Shaping a minibinder against a bacterial EVE domain

A proline stood at the start of a short helix on the target, a bacterial EVE domain-containing protein. Its ring and two nearby leucines formed a nonpolar patch, bordered by arginines and lysines. The starting binder, a helical protein of 64 residues, lay across this patch. All structures and outcomes described here were computed, and none has been tested by experiment.

Target sequence: MSYWILKSEPTTYSFDNLVKDKKATWDGIRNPQALLHIRSMKKKDLAMIYHSNEGKCIVGLAEIISEPYPDPKLKEAKFAVIDLIPKYRLKKPVTLSEIKANPKLSELKLVRQSRLSVIPVPEAMWYELLKMAGEK

Starting binder sequence: QFNMTPDEFFDRMERLMNDPPSRDLRLMRQIAREFAAQQDEDTRQTLKLLLDMSDEEFIDHFLV

The proline was the target's P32, and the leucines were L35 and L36. The binder met them mainly with its third helix, while its first helix and C-terminal end also reached toward the target's K109, Q113 and R115. Each round altered the template, meaning the best binder found up to that point.

Round 1 modeled D42E, which appeared to leave binding unaffected. The aspartate in the binder's third helix had only grazed the target's R39. The longer glutamate formed a salt bridge with that arginine, and its backbone made a hydrogen bond to it. Charge pairs near solvent often gain little over the water they displace, which may explain the lack of benefit. The template was kept.

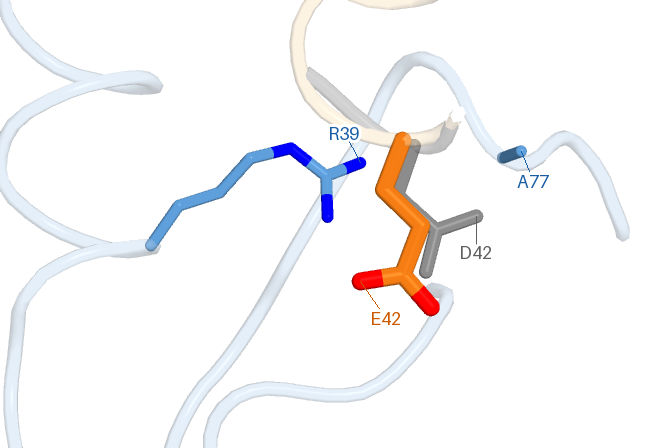
D42E beside the target's R39 and A77, with the old side chain in gray, the new one in orange and target residues in blue. Only one of the repeated predictions is pictured each time, with dashes for its possible hydrogen bonds; the text goes by what most predictions agree on, which may be fewer bonds.

With L50R engineered into the binder in round 2, the target was predicted to find it a far looser partner. The leucine, in the third helix, had rested against the target's P32, and the arginine variant could not be placed on the target with confidence. A positive charge was probably ill suited to covering a nonpolar ring in basic surroundings. The change was dropped.

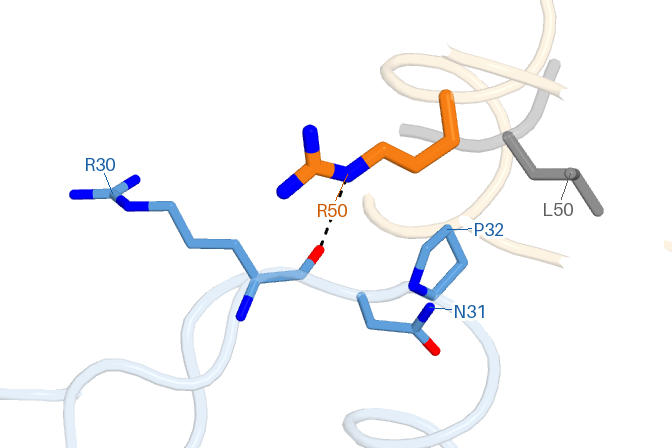
L50R with the target's R30, N31 and P32.

Following L63R in round 3, the binder was expected to bind about as strongly as before. This residue, in the C-terminal loop, made a hydrogen bond to the target's R115 through its backbone, and arginine did the same. A main-chain contact can survive a very different side chain. With nothing gained, leucine stayed.

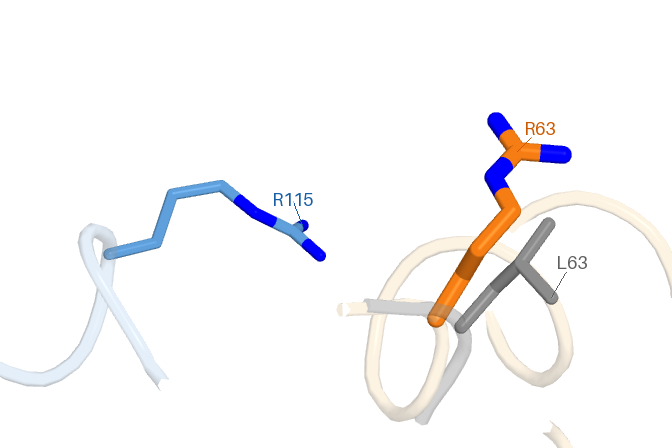
L63R and the target's R115.

Computed for E14V in round 4 was essentially unaltered binding. The glutamate in the first helix had lain against the target's Q113 and formed a hydrogen bond with it, whereas the short, nonpolar valine hardly reached it. That polar contact evidently contributed little in this setting. The template stood.

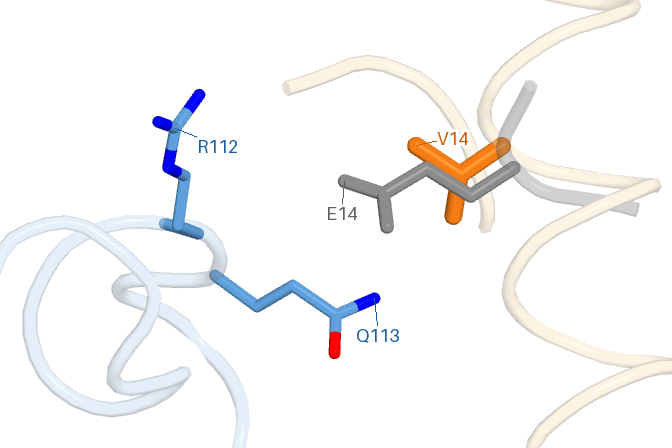
E14V near the target's R112 and Q113.

Round 5 modeled F10T+L49W, which appeared to impair binding severely. In the binder's first helix, F10 had covered the target's Q33 and L36, and in the third, L49 had fitted among the target's P32, K78 and F79. No reliable complex emerged for the variant. Threonine may have left a gap or tryptophan may have crowded its neighbors, but the two effects could not be separated. Both changes were discarded.

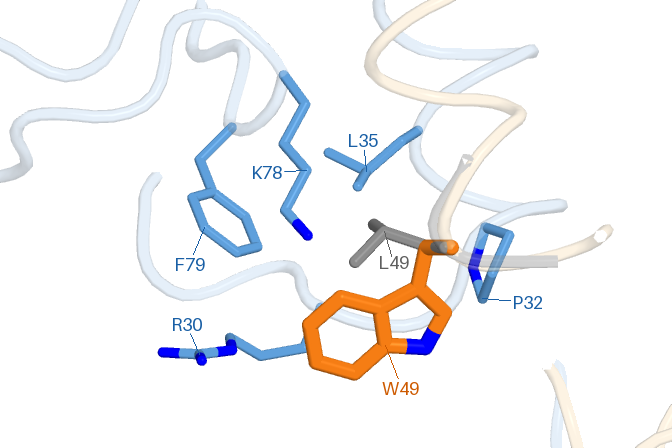
L49W among the target's R30, P32, L35, K78 and F79.

Given L49K+L50V in round 6, the binder was predicted to be a much looser partner. Both leucines had touched the target's P32, and without them the binding position became uncertain. Lysine brought a positive charge toward the target's K78, while valine was shorter than leucine and less favorable in a helix. Either could have been responsible, and neither was retained.

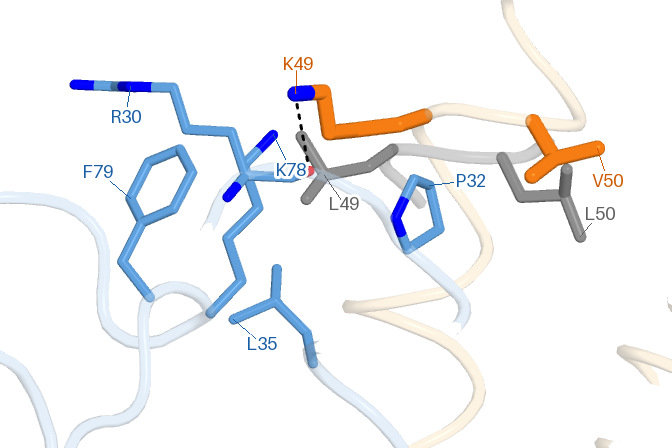
L49K+L50V with the target's R30, P32, L35, K78 and F79.

Following T43D+H61F in round 7, the binder was predicted to bind more strongly. Aspartate at position 43, in the third helix, preserved the threonine's contact with the target's L36 and added a salt bridge to R39. Phenylalanine at position 61, in the fourth helix, lay against the target's N31 as well as the P32 that histidine had touched. The binder's D42 also settled against the target's R39 and its T46 against P32, while its E14 drew back somewhat from Q113. A complementary charge and a less polar ring were both plausible sources of the gain, though neither was tested alone. The pair entered the template.

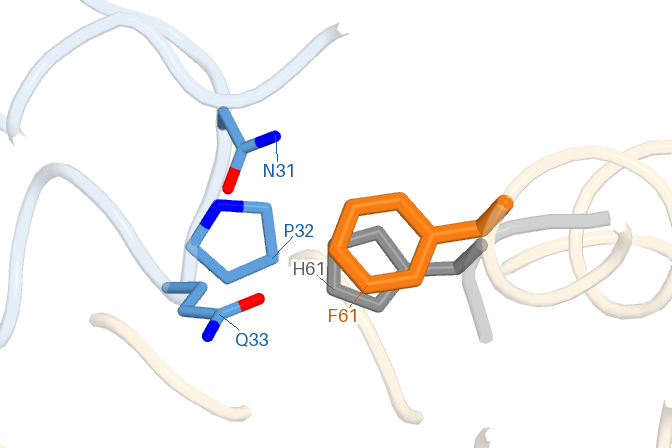
H61F beside the target's N31, P32 and Q33.

Computed for D42L in round 8 was tighter binding. Like the aspartate, the leucine lay against the target's R39, and it added a backbone hydrogen bond to it. The binder's E14 regained its close fit with the target's Q113. Glutamate had made such a backbone bond without benefit in round 1, albeit on an earlier template, so the nonpolar side chain was the likelier explanation. Arginine has a hydrocarbon stem that leucine can cover, and the binder's D43 now supplied a partner for its charged tip. D42L was carried forward.

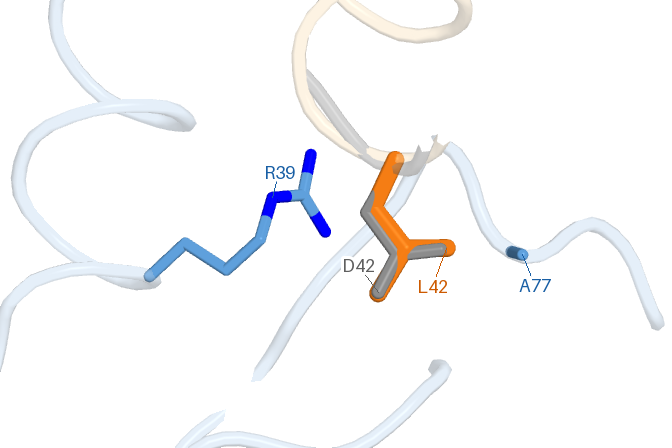
D42L with the target's R39 and A77.

Round 9 modeled L63R on this newer template, and it appeared to leave binding much as it was. This time the backbone hydrogen bond to the target's R115 gave way to a glancing contact. The indifference to its loss suggested that this bond bore little of the load. Leucine was kept.

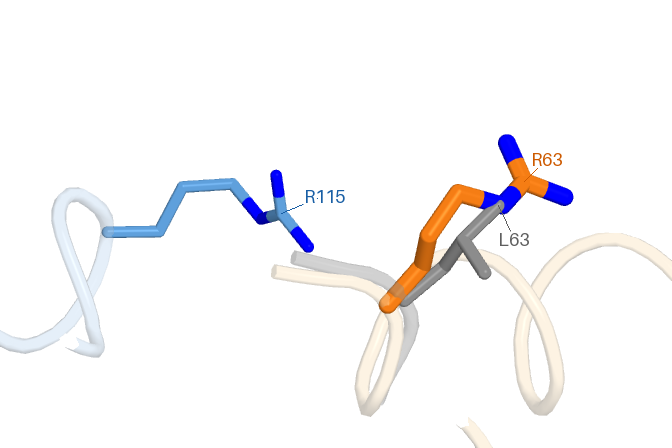
L63R shown against the target's R115.

With L49F introduced in round 10, the target was expected to find the binder a far looser partner. Phenylalanine retained the leucine's contacts with the target's P32, K78 and F79 and reached L35 too, while the binder's F35 came to touch the target's L36. However, the binder's L50 and M53 left the target's P32, and its L42 lost the backbone bond to R39. The larger, rigid ring may have disturbed the seating of the third helix. Added contacts did not guarantee a better fit, and the change was rejected.

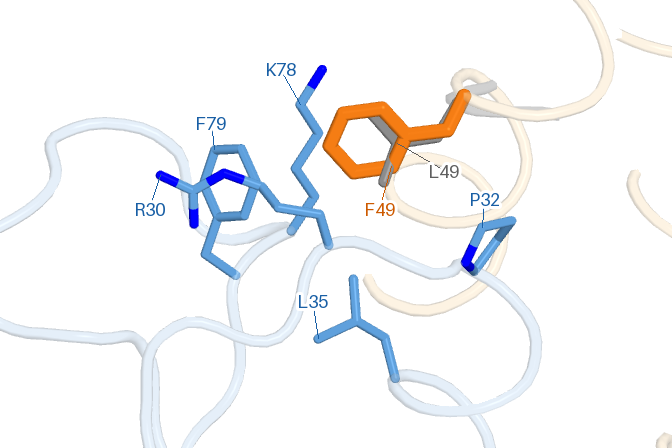
L49F among the target's R30, P32, L35, K78 and F79.

Following M53T+F61W in round 11, predicted binding was much weaker. The methionine, in a loop after the third helix, had reached the target's P32, but the shorter threonine made no lasting contact. Tryptophan still touched P32 but gave up the phenylalanine's contact with N31, and the binder's E14 loosened against the target's Q113. Poorer coverage around the proline was a reasonable explanation, although the blame could not be assigned to one change. Neither was adopted.

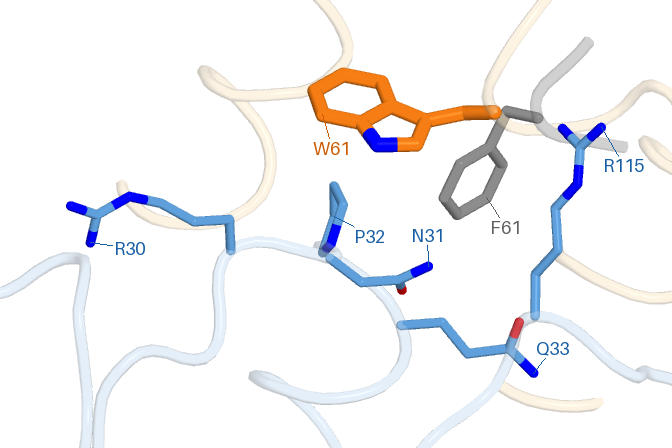
F61W with the target's R30, N31, P32, Q33 and R115.

Computed for F10M+D43S in round 12 was far weaker binding. Methionine touched the target's Q33, as phenylalanine did in this template. Serine lost the aspartate's salt bridge to the target's R39 and only brushed that residue and L36. The binder's L42 found the target's P70, but its P6, E14 and T46 lost their close fits with the target's L36, Q113 and P32, respectively. The missing charge pair and the missing aromatic ring could each have mattered. The template was unchanged.

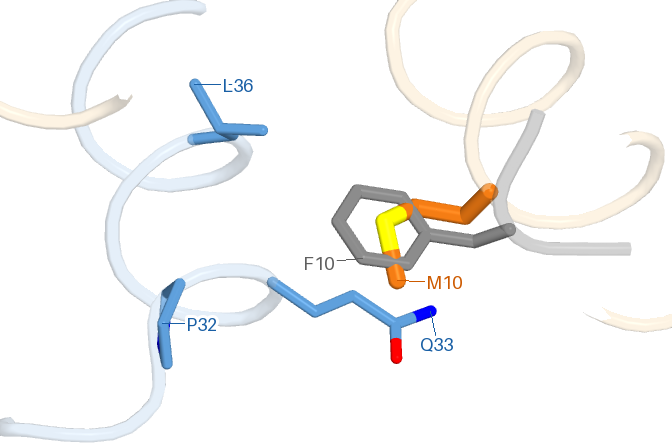
F10M near the target's P32, Q33 and L36.

Round 13 modeled F10Y, which appeared to impair binding greatly. Tyrosine remained against the target's Q33 and even added a hydrogen bond to its backbone, so the contacts did not explain the loss. One possibility was that accommodating the hydroxyl in a tight space cost more than the bond returned. Phenylalanine stayed.

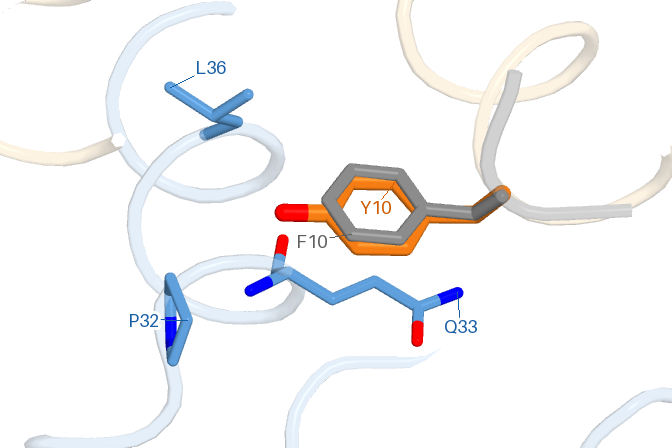
F10Y beside the target's P32, Q33 and L36.

Once T46I was engineered in round 14, the binder was predicted to be a tighter partner. The threonine, in the third helix, had touched the target's P32, L35 and L36 and formed hydrogen bonds with R39 and the backbone of K78. Isoleucine gave up those bonds and nestled against all of these residues. The binder's D40 gained a salt bridge to the target's R39, while its L42 lost the backbone bond to R39, its L49 left F79 and its L50 left P32. Isoleucine keeps threonine's branched shape but is larger and nonpolar, so it probably filled this hydrocarbon-lined hollow better. T46I joined the template.

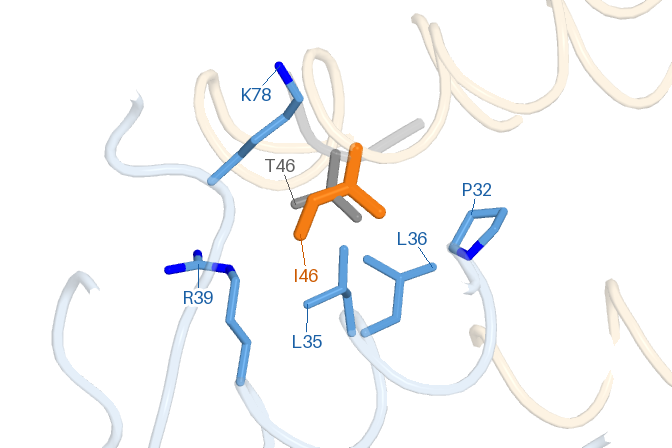
T46I among the target's P32, L35, L36, R39 and K78.

Following I46D in round 15, the binder was expected to bind far more weakly. The isoleucine's snug seat was lost, and no dependable arrangement of the two proteins was found. Although the target's R39 and K78 were close by, aspartate would have had to bury its charge against P32, L35 and L36. The order of isoleucine, then threonine, then aspartate was consistent with a preference for nonpolar bulk. Isoleucine was retained.

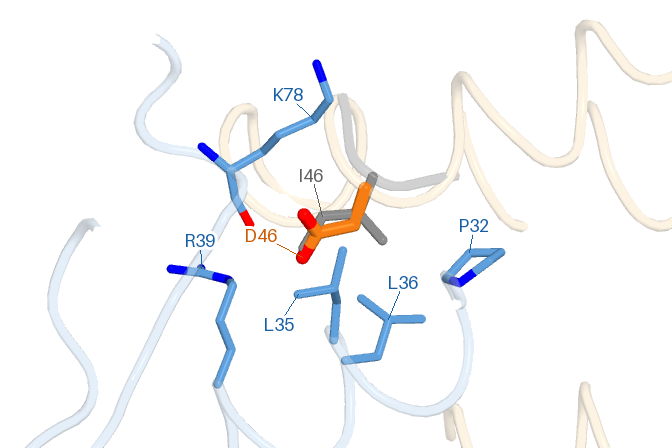
I46D laid onto the earlier design's pose, with the target's P32, L35, L36, R39 and K78.

Computed for F10L in round 16 was weaker binding. Leucine touched the target's Q33 and L36, just as phenylalanine did in the current template, and the binder's L50 and F61 gained contacts with the target's P32 and Q33, respectively. The contacts alone gave no reason for the decline. Together with the tyrosine result, it suggested that the position preferred a broad ring without a polar tip. The change was set aside.

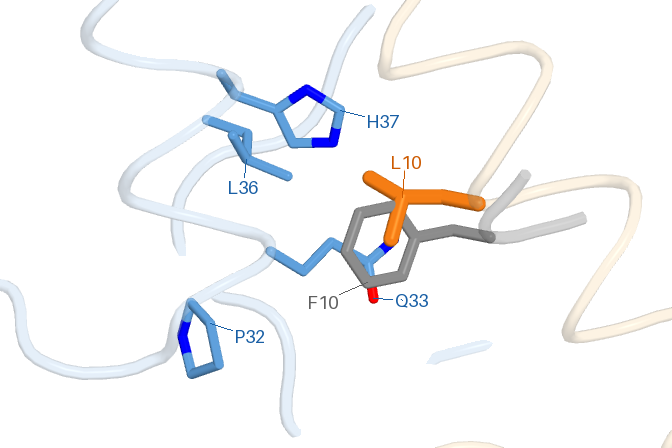
F10L with the target's P32, Q33, L36 and H37.

Round 17 modeled D60E+L63P, which appeared to impair binding. Glutamate, in the fourth helix, kept the aspartate's backbone hydrogen bond to the target's R115. Proline lost the leucine's backbone bond to R115 and leaned on Q113 instead, while the binder's D7 gained a salt bridge to the target's K109. Since round 9 had lost the same bond harmlessly, proline's backbone restriction or glutamate's extra length seemed a likelier cause. The pair was not kept.

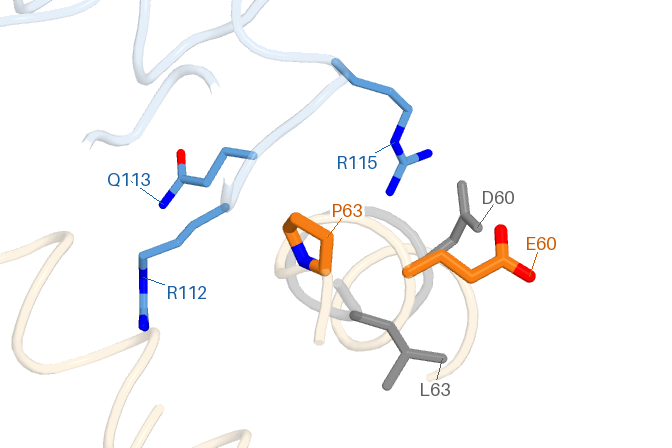
D60E+L63P near the target's R112, Q113 and R115.

With P6S in round 18, the target was predicted to find the binder an essentially unchanged partner. Proline and serine alike only skimmed the target's L36 from the first helix, so there was probably little to gain or lose. The template stood.

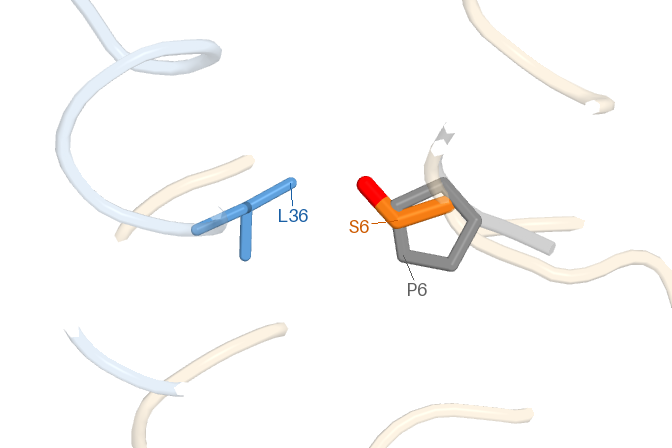
P6S and the target's L36.

The best design overall was the template from round 14, carrying D42L+T43D+T46I+H61F. Its predicted binding was far better than that of the starting binder, and its interface was modeled with confidence.

Final binder sequence: QFNMTPDEFFDRMERLMNDPPSRDLRLMRQIAREFAAQQDELDRQILKLLLDMSDEEFIDFFLV

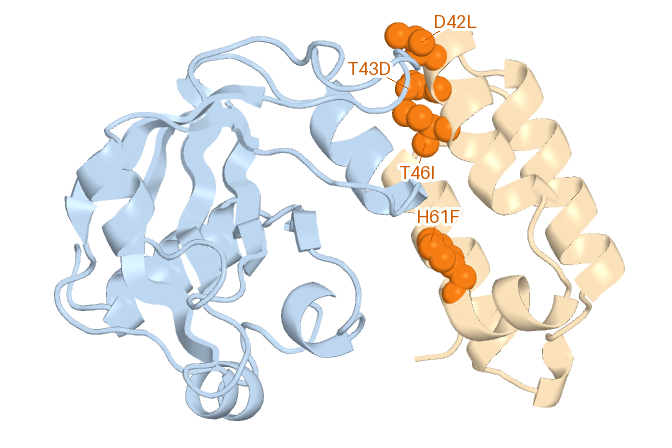
The whole final complex, with the target in pale blue, the binder in pale orange and the side chains that differ from the start as orange spheres.

The predictions favored a binder that covered the target's P32, L35 and L36 with nonpolar side chains of well-matched size. On the binder, this meant isoleucine at the central position 46, leucines at 47 and 49, and phenylalanine at 10, against the target's Q33 and L36. The target's R39 was best met by leucine at binder position 42, with acidic residues at 40 and 43 for its charge. Aspartate at 43 and phenylalanine at 61, the latter over the target's N31 and P32, were favored as a pair. Binder positions 6, 14 and 63 each tolerated a substitution, though proline at 63 fared worse in combination with D60E.

The predictions argued against charge at binder positions 46 and 50, a bulky ring at 49, and tyrosine or leucine at 10. They favored keeping L50 even though it no longer touched the target steadily in the final complex. Extra hydrogen bonds and salt bridges were no assurance of better predicted binding, which depended more consistently on a close nonpolar fit with charges kept at its rim.